# A nanobody against zinc-binding protein A33-like

A glutamate on one of the target's strands, with two tyrosines nearby, meets an arginine from the nanobody's long CDR3 loop. The target is zinc-binding protein A33-like from Percomorphaceae, possibly a single domain of it.

Target sequence: MKDKVHFSPVILDPNTASRCLYLSDDLTSVRNGDTEQKLPDNPERHTKYPEILGSEGFSSGKHSWEVEVGDHPDWNVGLAKESVDKDAELASPEYGYWCLLHRDGKYTNVVGETVTVQKSLQRIRVQLDYDRGEVSFYNSEDMTHIYTHRDTFTEKLLPYFGVGKSAGSTTTDIKVCQSEIRLLTSE

Starting nanobody: QVQLVETGGGLVQPGGSLRLSCTASGFTISDFYLRWVRQAPGKGLEWLSGISSDGSKKTYADSVKGRFTISRDNAKNTLYLQMNSLQPDDTAVYFCAANPVPDDDDYRVRFLFYYWGQGTQVTVSS

Predicted structure:
Amino acid sequence: MKDKVHFSPVILDPNTASRCLYLSDDLTSVRNGDTEQKLPDNPERHTKYPEILGSEGFSSGKHSWEVEVGDHPDWNVGLAKESVDKDAELASPEYGYWCLLHRDGKYTNVVGETVTVQKSLQRIRVQLDYDRGEVSFYNSEDMTHIYTHRDTFTEKLLPYFGVGKSAGSTTTDIKVCQSEIRLLTSE
Amino acid sequence: QVQLVETGGGLVQPGGSLRLSCTASGFTISDFYLRWVRQAPGKGLEWLSGISSDGSKKTYADSVKGRFTISRDNAKNTLYLQMNSLQPDDTAVYFCAANPVPDDDDYRVRFLFYYWGQGTQVTVSS
Repeated sequence: MKDKVHFSPVILDPNTASRCLYLSDDLTSVRNGDTEQKLPDNPERHTKYPEILGSEGFSSGKHSWEVEVGDHPDWNVGLAKESVDKDAELASPEYGYWCLLHRDGKYTNVVGETVTVQKSLQRIRVQLDYDRGEVSFYNSEDMTHIYTHRDTFTEKLLPYFGVGKSAGSTTTDIKVCQSEIRLLTSE
Repeated sequence: QVQLVETGGGLVQPGGSLRLSCTASGFTISDFYLRWVRQAPGKGLEWLSGISSDGSKKTYADSVKGRFTISRDNAKNTLYLQMNSLQPDDTAVYFCAANPVPDDDDYRVRFLFYYWGQGTQVTVSS
């Protein structure tokens, strides 16, 4: 008998989105747009950085979700504490963020060390083991491990996304996947 | 041309103190979040302390809280780490790192590090 990581597909929370982020009608994709939208000044909205949270958070157990990043040049993917200071200068563990970061082909872990990957990542699996305090990142296509952060969690954690501009080439939406990639191995 | 240089490392006895400096050249630190990180022999990188661009917020890892003090002098383009009550397990190479703080018009996500120093050795031994 195995502990199985529960696949917990993400729905994006439009009340948390910065004004430059445009969401699909089904709340499963997001892009950074040309103009800021006129949206309510609710306290959970990100206003300084182009960021958004998932609608459901986790306070126990093992959870996973997948994110299609395609060739988007500028993103953060991970988890945030419910109580984060949205204006903090870094999206890092000392401020309550546990992320894999990407800018222009360079991947960085939570200490700022460049993470070597063999192929550019197209789809990322995020796994949370809340009770062990682990956040792990994998290439969803082959389940190659990228990075694991270990900490102690005491608050609800929410899926977290930073979505920068695509610099005018092929526009690539960041998509939260509603089903996981099937593996050929039996489980 | 951009460089961070750590100085002030050396050999010290248990219970002793050292003050590390990290001086930037080729850029000004006033728009940067700054950090100290260390790497003990055979170990991975360990974050120690961070300081906001204006110096108003300072954070510390539990392993150094109460013993180490981070500070910055933006006019001198320098970051400091005062290390007190040093013990043998503080032996490591110590690095400073600088992360730019995005301005409001950049629409870029928060990135952890752009510049990294070459490190200074601290050895705590009797």

All structures are predicted, and each effect comes from comparing computed interfaces, with nothing measured. Residues are numbered sequentially along each chain, not by an antibody scheme. Each trial makes one or more swaps in the baseline, the best binder so far.

## CDR3 and the target's strands

Trial 1 makes R110Y. Binder R110 forms a salt bridge with target E51 and lies against Y49, L90, A91 and Y97. It hydrogen-bonds to target Y97 and the backbones of A88 and L90, while its own backbone bonds to N76. Is predicted binding diminished in this variant?

Result: Yes, diminished, and the baseline stays. The variant cannot be placed reliably on the target. Tyrosine lacks arginine's charge and its several hydrogen-bond donors, which probably explains the loss.

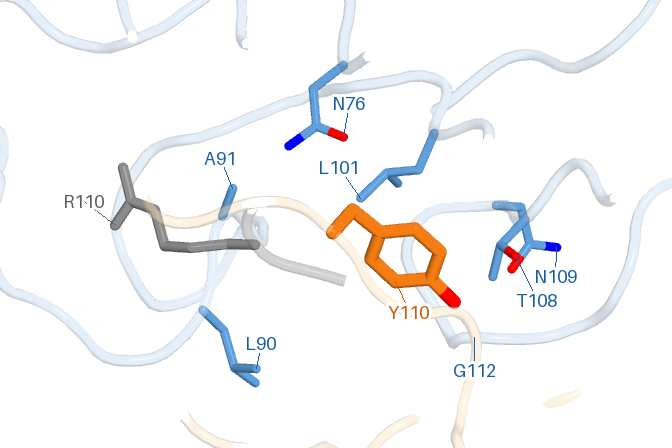
R110Y overlaid on the earlier pose, with the old side chain gray, the new one orange and target residues, including N76, L90 and A91, blue. Dashes in these pictures mark polar contacts in a single prediction; only those that persist from model to model count as bonds in the text.

Trial 2 makes F113Q, farther along CDR3, where the binder's phenylalanine rests on target V111 and G112. Is the variant expected to gain or lose affinity?

Result: It gains predicted affinity, and F113Q enters the baseline. The glutamine only grazes target K106, but binder F111 now packs against that lysine. Removing the ring may let the loop settle better.

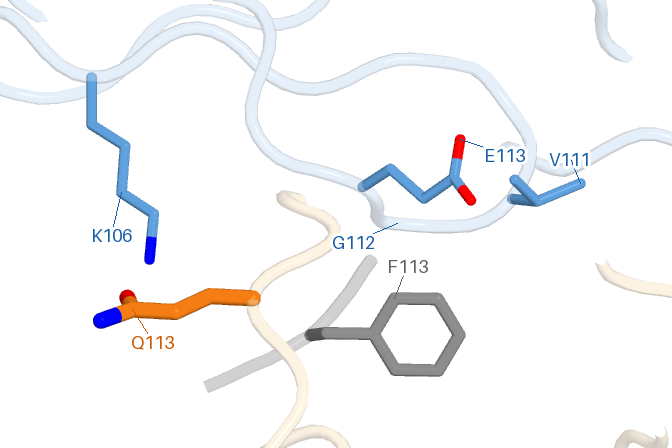
F113Q beside target K106, V111, G112 and E113.

## CDR1, CDR2 and the target's acidic loop

Trial 3 makes Y33L+S53D. In CDR1, binder Y33 touches target L90 and Y95 and hydrogen-bonds to E94. In CDR2, binder S53 bonds to target E89 through both side chain and backbone. Is the pair an upgrade?

Result: No, a large predicted downgrade, and it is dropped. The leucine touches target E89 and L90, the aspartate finds no lasting partner, and binder K57 loses its salt bridge to target D85. Repulsion between the aspartate and E89 is plausible, though neither swap is tested alone.

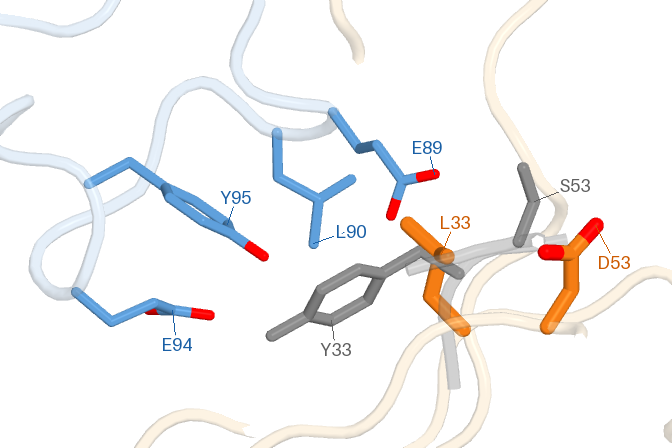
Y33L+S53D with target E89, L90, E94 and Y95.

Trial 4 makes R35Y, replacing a CDR1 arginine that forms a salt bridge with target E94. Is modelled binding diminished?

Result: Yes, greatly diminished, so R35 stays. The tyrosine merely brushes target V111 and the binder shifts. Binder Y33 loses target E94 and Y95, and binder S53 loses its backbone bond to E89. The charge pair likely helps position this side of the nanobody.

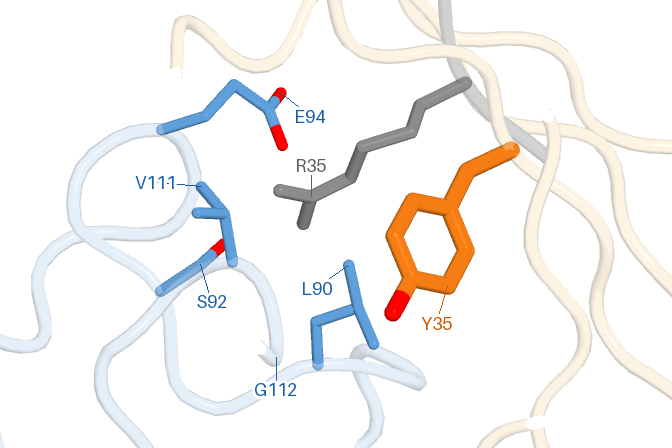
R35Y among target L90, S92, E94 and V111.

## The E51 pocket and its surroundings

Trial 5 makes R110V, putting a short, branched side chain where the binder's arginine reaches target E51 and Y97. Does the variant gain or lose predicted affinity?

Result: It loses a great deal and is set aside. No dependable pose emerges. Valine presumably cannot span the pocket, and its side chain offers nothing to the polar groups there.

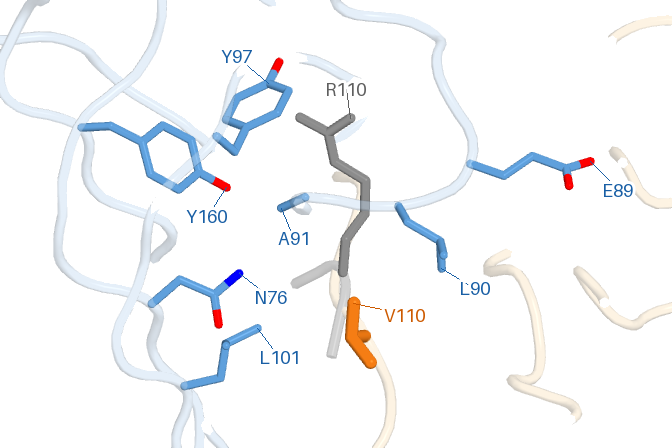
R110V overlaid on the earlier pose, near target N76, L90, A91 and Y97.

Trial 6 makes R110K, exchanging one positive side chain for another opposite target E51 and the A88 and L90 backbones. Is R110K an upgrade?

Result: No, a predicted downgrade, and arginine remains. Lysine keeps the salt bridge and the bonds to target N76, A88 and Y97, but not the bond to the L90 backbone. Other CDR3 contacts lapse, including the salt bridge from binder D104 to target K48. Charge seems to do only part of the job, with arginine's broad, flat tip supplying the rest.

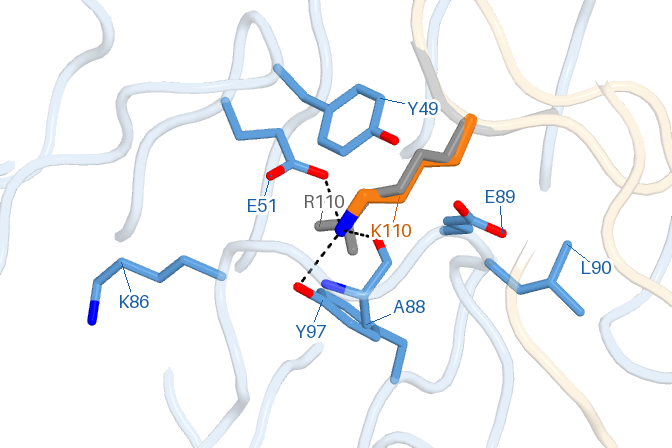
R110K with target Y49, E51, A88, L90 and Y97.

Trial 7 makes V101P+Y114A, toward opposite ends of CDR3. Binder V101 leans on target E89, and binder Y114 on target V111 and G112. Is binding expected to be diminished?

Result: Yes, diminished in the prediction, and the pair is not kept. The proline has no stable contact, and the alanine hardly reaches target G112. Binder R35 gains bonds to the backbones of target V110 and V111, but binder D104 leaves target K48 and binder R110 loses its bond to L90. Proline may distort the loop, although this trial cannot separate the swaps.

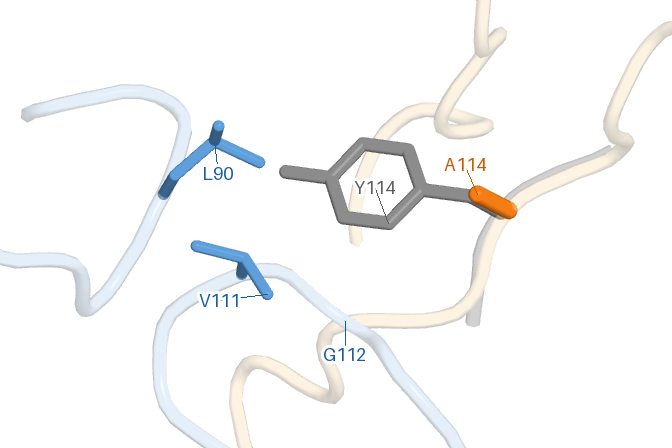
Y114A near target L90, V111 and G112.

Trial 8 makes R110L, placing a hydrocarbon side chain where the arginine packs with target Y49 and L90 and pairs with E51. Does the variant gain or lose computed affinity?

Result: It loses heavily, leaving the baseline as it is. Its placement is too uncertain for contacts to be read. Greasy bulk is apparently no substitute for the salt bridge and hydrogen bonds.

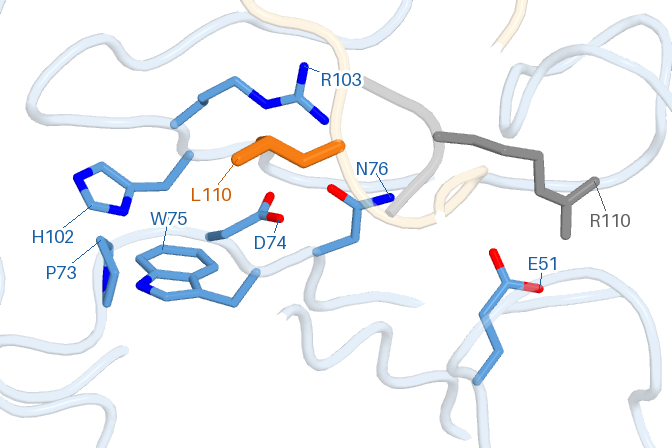
R110L overlaid on the earlier pose, with target E51, D74, W75 and N76.

Trial 9 makes Y107F, removing the hydroxyl from a CDR3 tyrosine that lies against target K165. Is Y107F an upgrade?

Result: No, a steep predicted downgrade, so tyrosine stays. The ring now sits against target Y49 and P50, while binder D104, F111 and L112 lose contacts with target K48, K106 and S92, respectively. The hydroxyl may favor the original ring position, though no hydrogen bond from it is seen that would explain this.

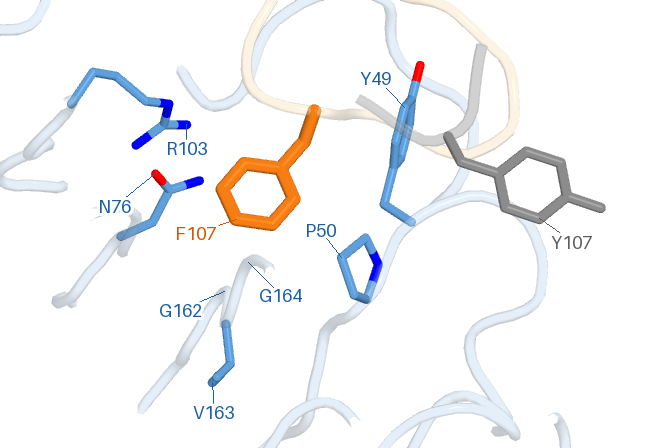
Y107F, with the old binder overlaid on the new pose, near target Y49, P50 and N76.

Trial 10 makes R110E, reversing the charge of the binder residue paired with target E51. Is predicted binding diminished?

Result: Yes, severely, and the swap is discarded. There is no trustworthy pose, but a glutamate would be expected to repel target E51 and could not donate hydrogen bonds to the nearby backbone oxygens.

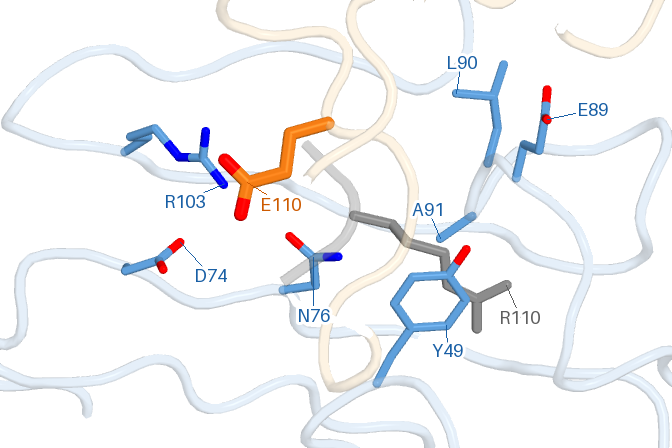
R110E overlaid on the earlier pose, among target Y49, N76, E89 and L90.

Trial 11 makes F111W. This CDR3 phenylalanine nestles against target L101, H102, R103, K106 and T108. Does the variant gain or lose modelled affinity?

Result: It loses affinity in the model, and F111 is retained. Tryptophan touches the same residues, and binder R35 gains a bond to the backbone of target V110. However, binder D104 loses its salt bridge to target K48, and binder Y107 comes off K165. The larger ring may nudge the rest of CDR3 out of place.

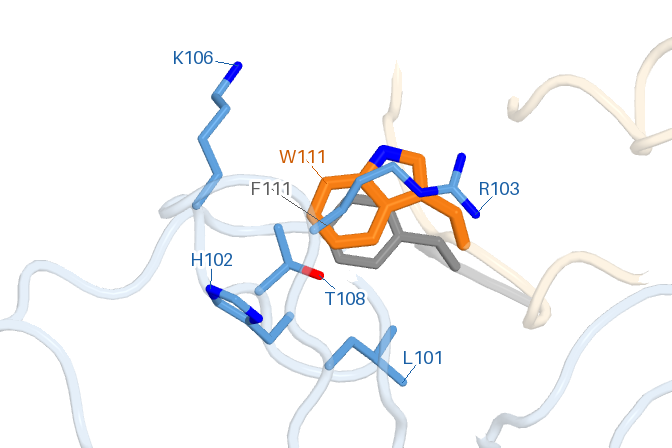
F111W against target L101, H102, R103, K106 and T108.

## Binder loops on either side of target L90

Trial 12 makes Y33A+Y114A. Binder Y33 contacts target L90, Y95 and E94, while binder Y114 covers target V111 and G112. Is the pair an upgrade?

Result: Yes, a predicted upgrade, and both swaps join the baseline. Binder A33 still touches target L90, and A114 just skims G112. Binder R35 now packs against target V111 and bonds to the V110 backbone, although binder R110 loses its bond to L90. Smaller neighbors may give R35 room, but neither alanine can be credited alone.

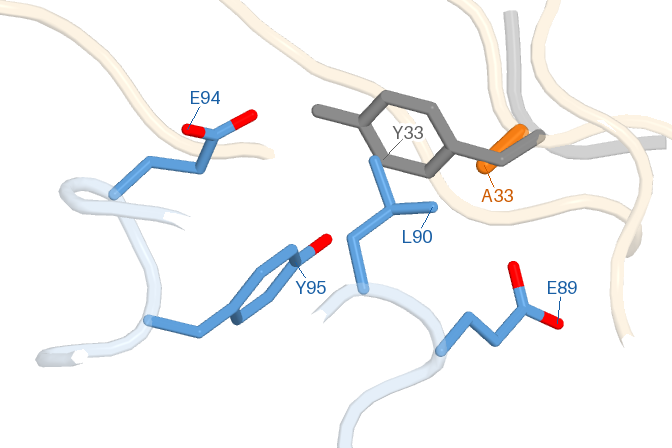
Y33A with target E89, L90, E94 and Y95.

Trial 13 makes R110W+F111N, changing both the arginine in the E51 pocket and the ring lying on target L101, H102, R103, K106 and T108. Is computed binding diminished?

Result: Yes, diminished, and neither swap is kept. The pose moves, with the tryptophan resting on target R103 and the asparagine holding no steady contact. Binder Y107 picks up target D74 as binder V109 lets it go. The loop probably rearranges because two anchors change together.

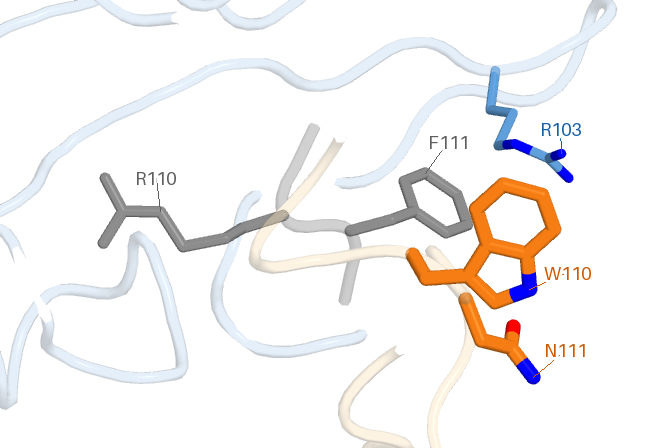
R110W+F111N, with the old binder overlaid on the new pose, beside target R103.

Trial 14 makes A33K, replacing the CDR1 alanine that touches target L90. Is the variant predicted to gain or lose affinity?

Result: It loses much of its predicted affinity, so alanine stays. No reliable pose is found. Although target E89 and E94 are nearby, a long, charged side chain may fit poorly beside L90 or repel binder R35.

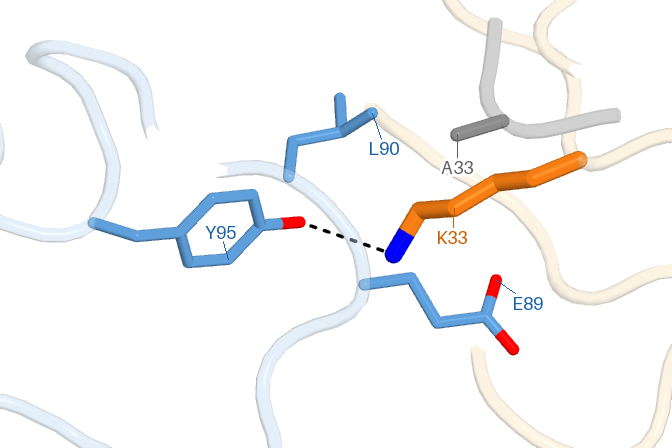
A33K near target E89, L90 and Y95.

## The rim of the site

Trial 15 makes D106R, at a CDR3 aspartate with no consistent target contact. Is D106R an upgrade?

Result: No, more of a sidegrade in the prediction, and the baseline stands. The arginine packs against target C20 and E36, forms a salt bridge with E36, and bonds through its backbone to N32. At an exposed edge, the cost of shedding water and fixing a flexible side chain may cancel those gains.

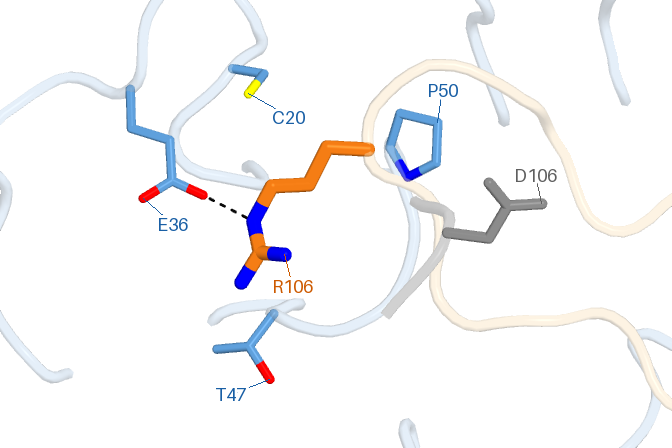
D106R, with the old binder overlaid on the new pose, near target C20, E36, T47 and P50.

Trial 16 makes A33Y+P102N. Binder A33 touches target L90, and binder P102, in CDR3, sits against target Y49. Is predicted binding diminished?

Result: Yes, sharply diminished, and the pair is dropped. The tyrosine regains target Y95 and E94, but the asparagine scarcely meets Y49. Binder N99 leaves target L90, and binder R35 loses its bond to V110. Restored bulk and the loss of proline's rigidity could both contribute.

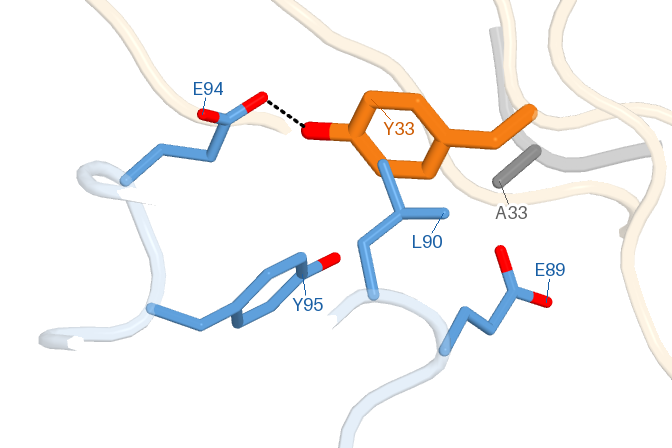
A33Y beside target E89, L90, E94 and Y95.

Trial 17 makes Y107F+R110K. In this baseline, binder Y107 touches target C20 and K165 and shares a backbone hydrogen bond with K165, while binder R110 pairs with target E51. Does the variant gain or lose modelled affinity?

Result: It loses by a wide margin and is not carried forward. The complex is too uncertain to describe. Each swap lowers predicted affinity alone on an earlier baseline, so both probably contribute here.

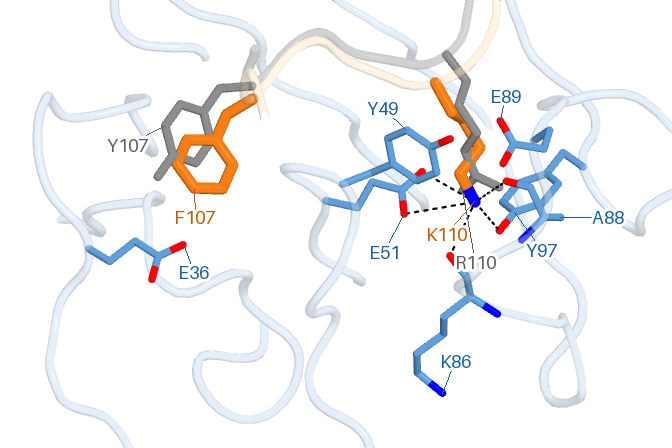
Y107F+R110K with target E36, Y49, E51 and Y97.

Trial 18 makes S52H, at a CDR2 serine that only brushes target E89 and Y95. Is S52H an upgrade?

Result: Yes, a predicted upgrade, and it enters the baseline. Histidine packs against target A88, E89 and Y95 and hydrogen-bonds to the E89 backbone. Framework W47 of the binder gains contacts with target P93 and D151. The polar ring seems to fill space that serine leaves open, outweighing the approach of binder D54 to the like-charged target E89.

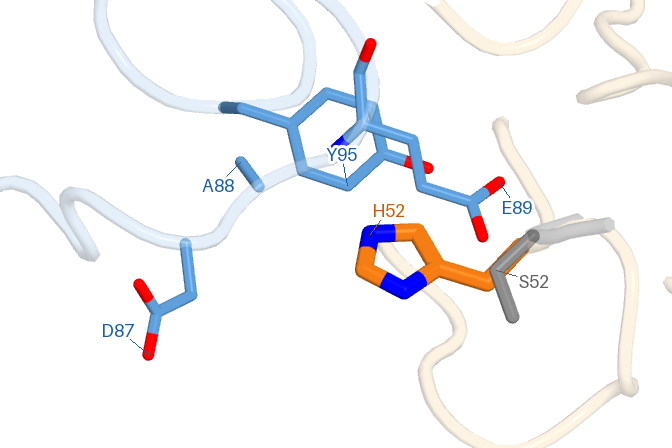
S52H among target D87, A88, E89 and Y95.

## The whole interface

The best design carries Y33A+S52H+F113Q+Y114A. It is predicted to bind far better than the start, and its interface is modelled with confidence.

Final nanobody: QVQLVETGGGLVQPGGSLRLSCTASGFTISDFALRWVRQAPGKGLEWLSGIHSDGSKKTYADSVKGRFTISRDNAKNTLYLQMNSLQPDDTAVYFCAANPVPDDDDYRVRFLQAYWGQGTQVTVSS

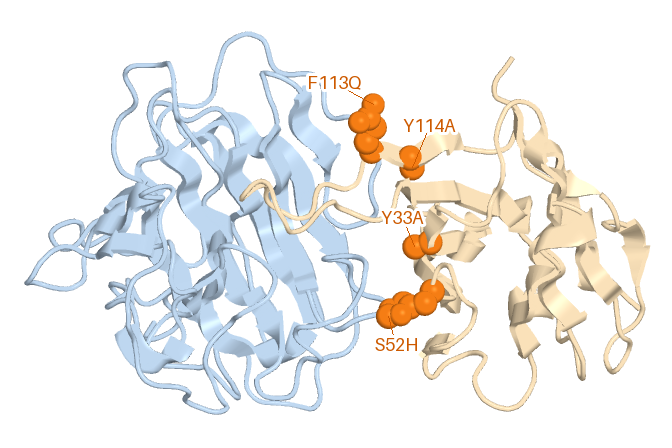
The final complex, with the target pale blue, the binder pale orange and the side chains that differ from the start as orange spheres.

The predictions favor arginine at binder position 110, where it pairs with target E51 and donates hydrogen bonds within the pocket. Even lysine falls short, and the aliphatic and acidic replacements fare much worse. Around it, they favor tyrosine over phenylalanine at binder 107, phenylalanine over tryptophan at 111, and arginine at 35, facing target E94. Binder R108, V109 and L112 also sit in the modelled interface, but no trial varies them.

Away from that core, the predictions favor histidine at binder 52, glutamine over phenylalanine at 113, and alanines at 33 and 114 taken together. They disfavor lysine at 33 and the paired swaps that bring aspartate to 53, proline to 101 or asparagine to 102. An extra salt bridge from binder 106 brings no clear predicted gain.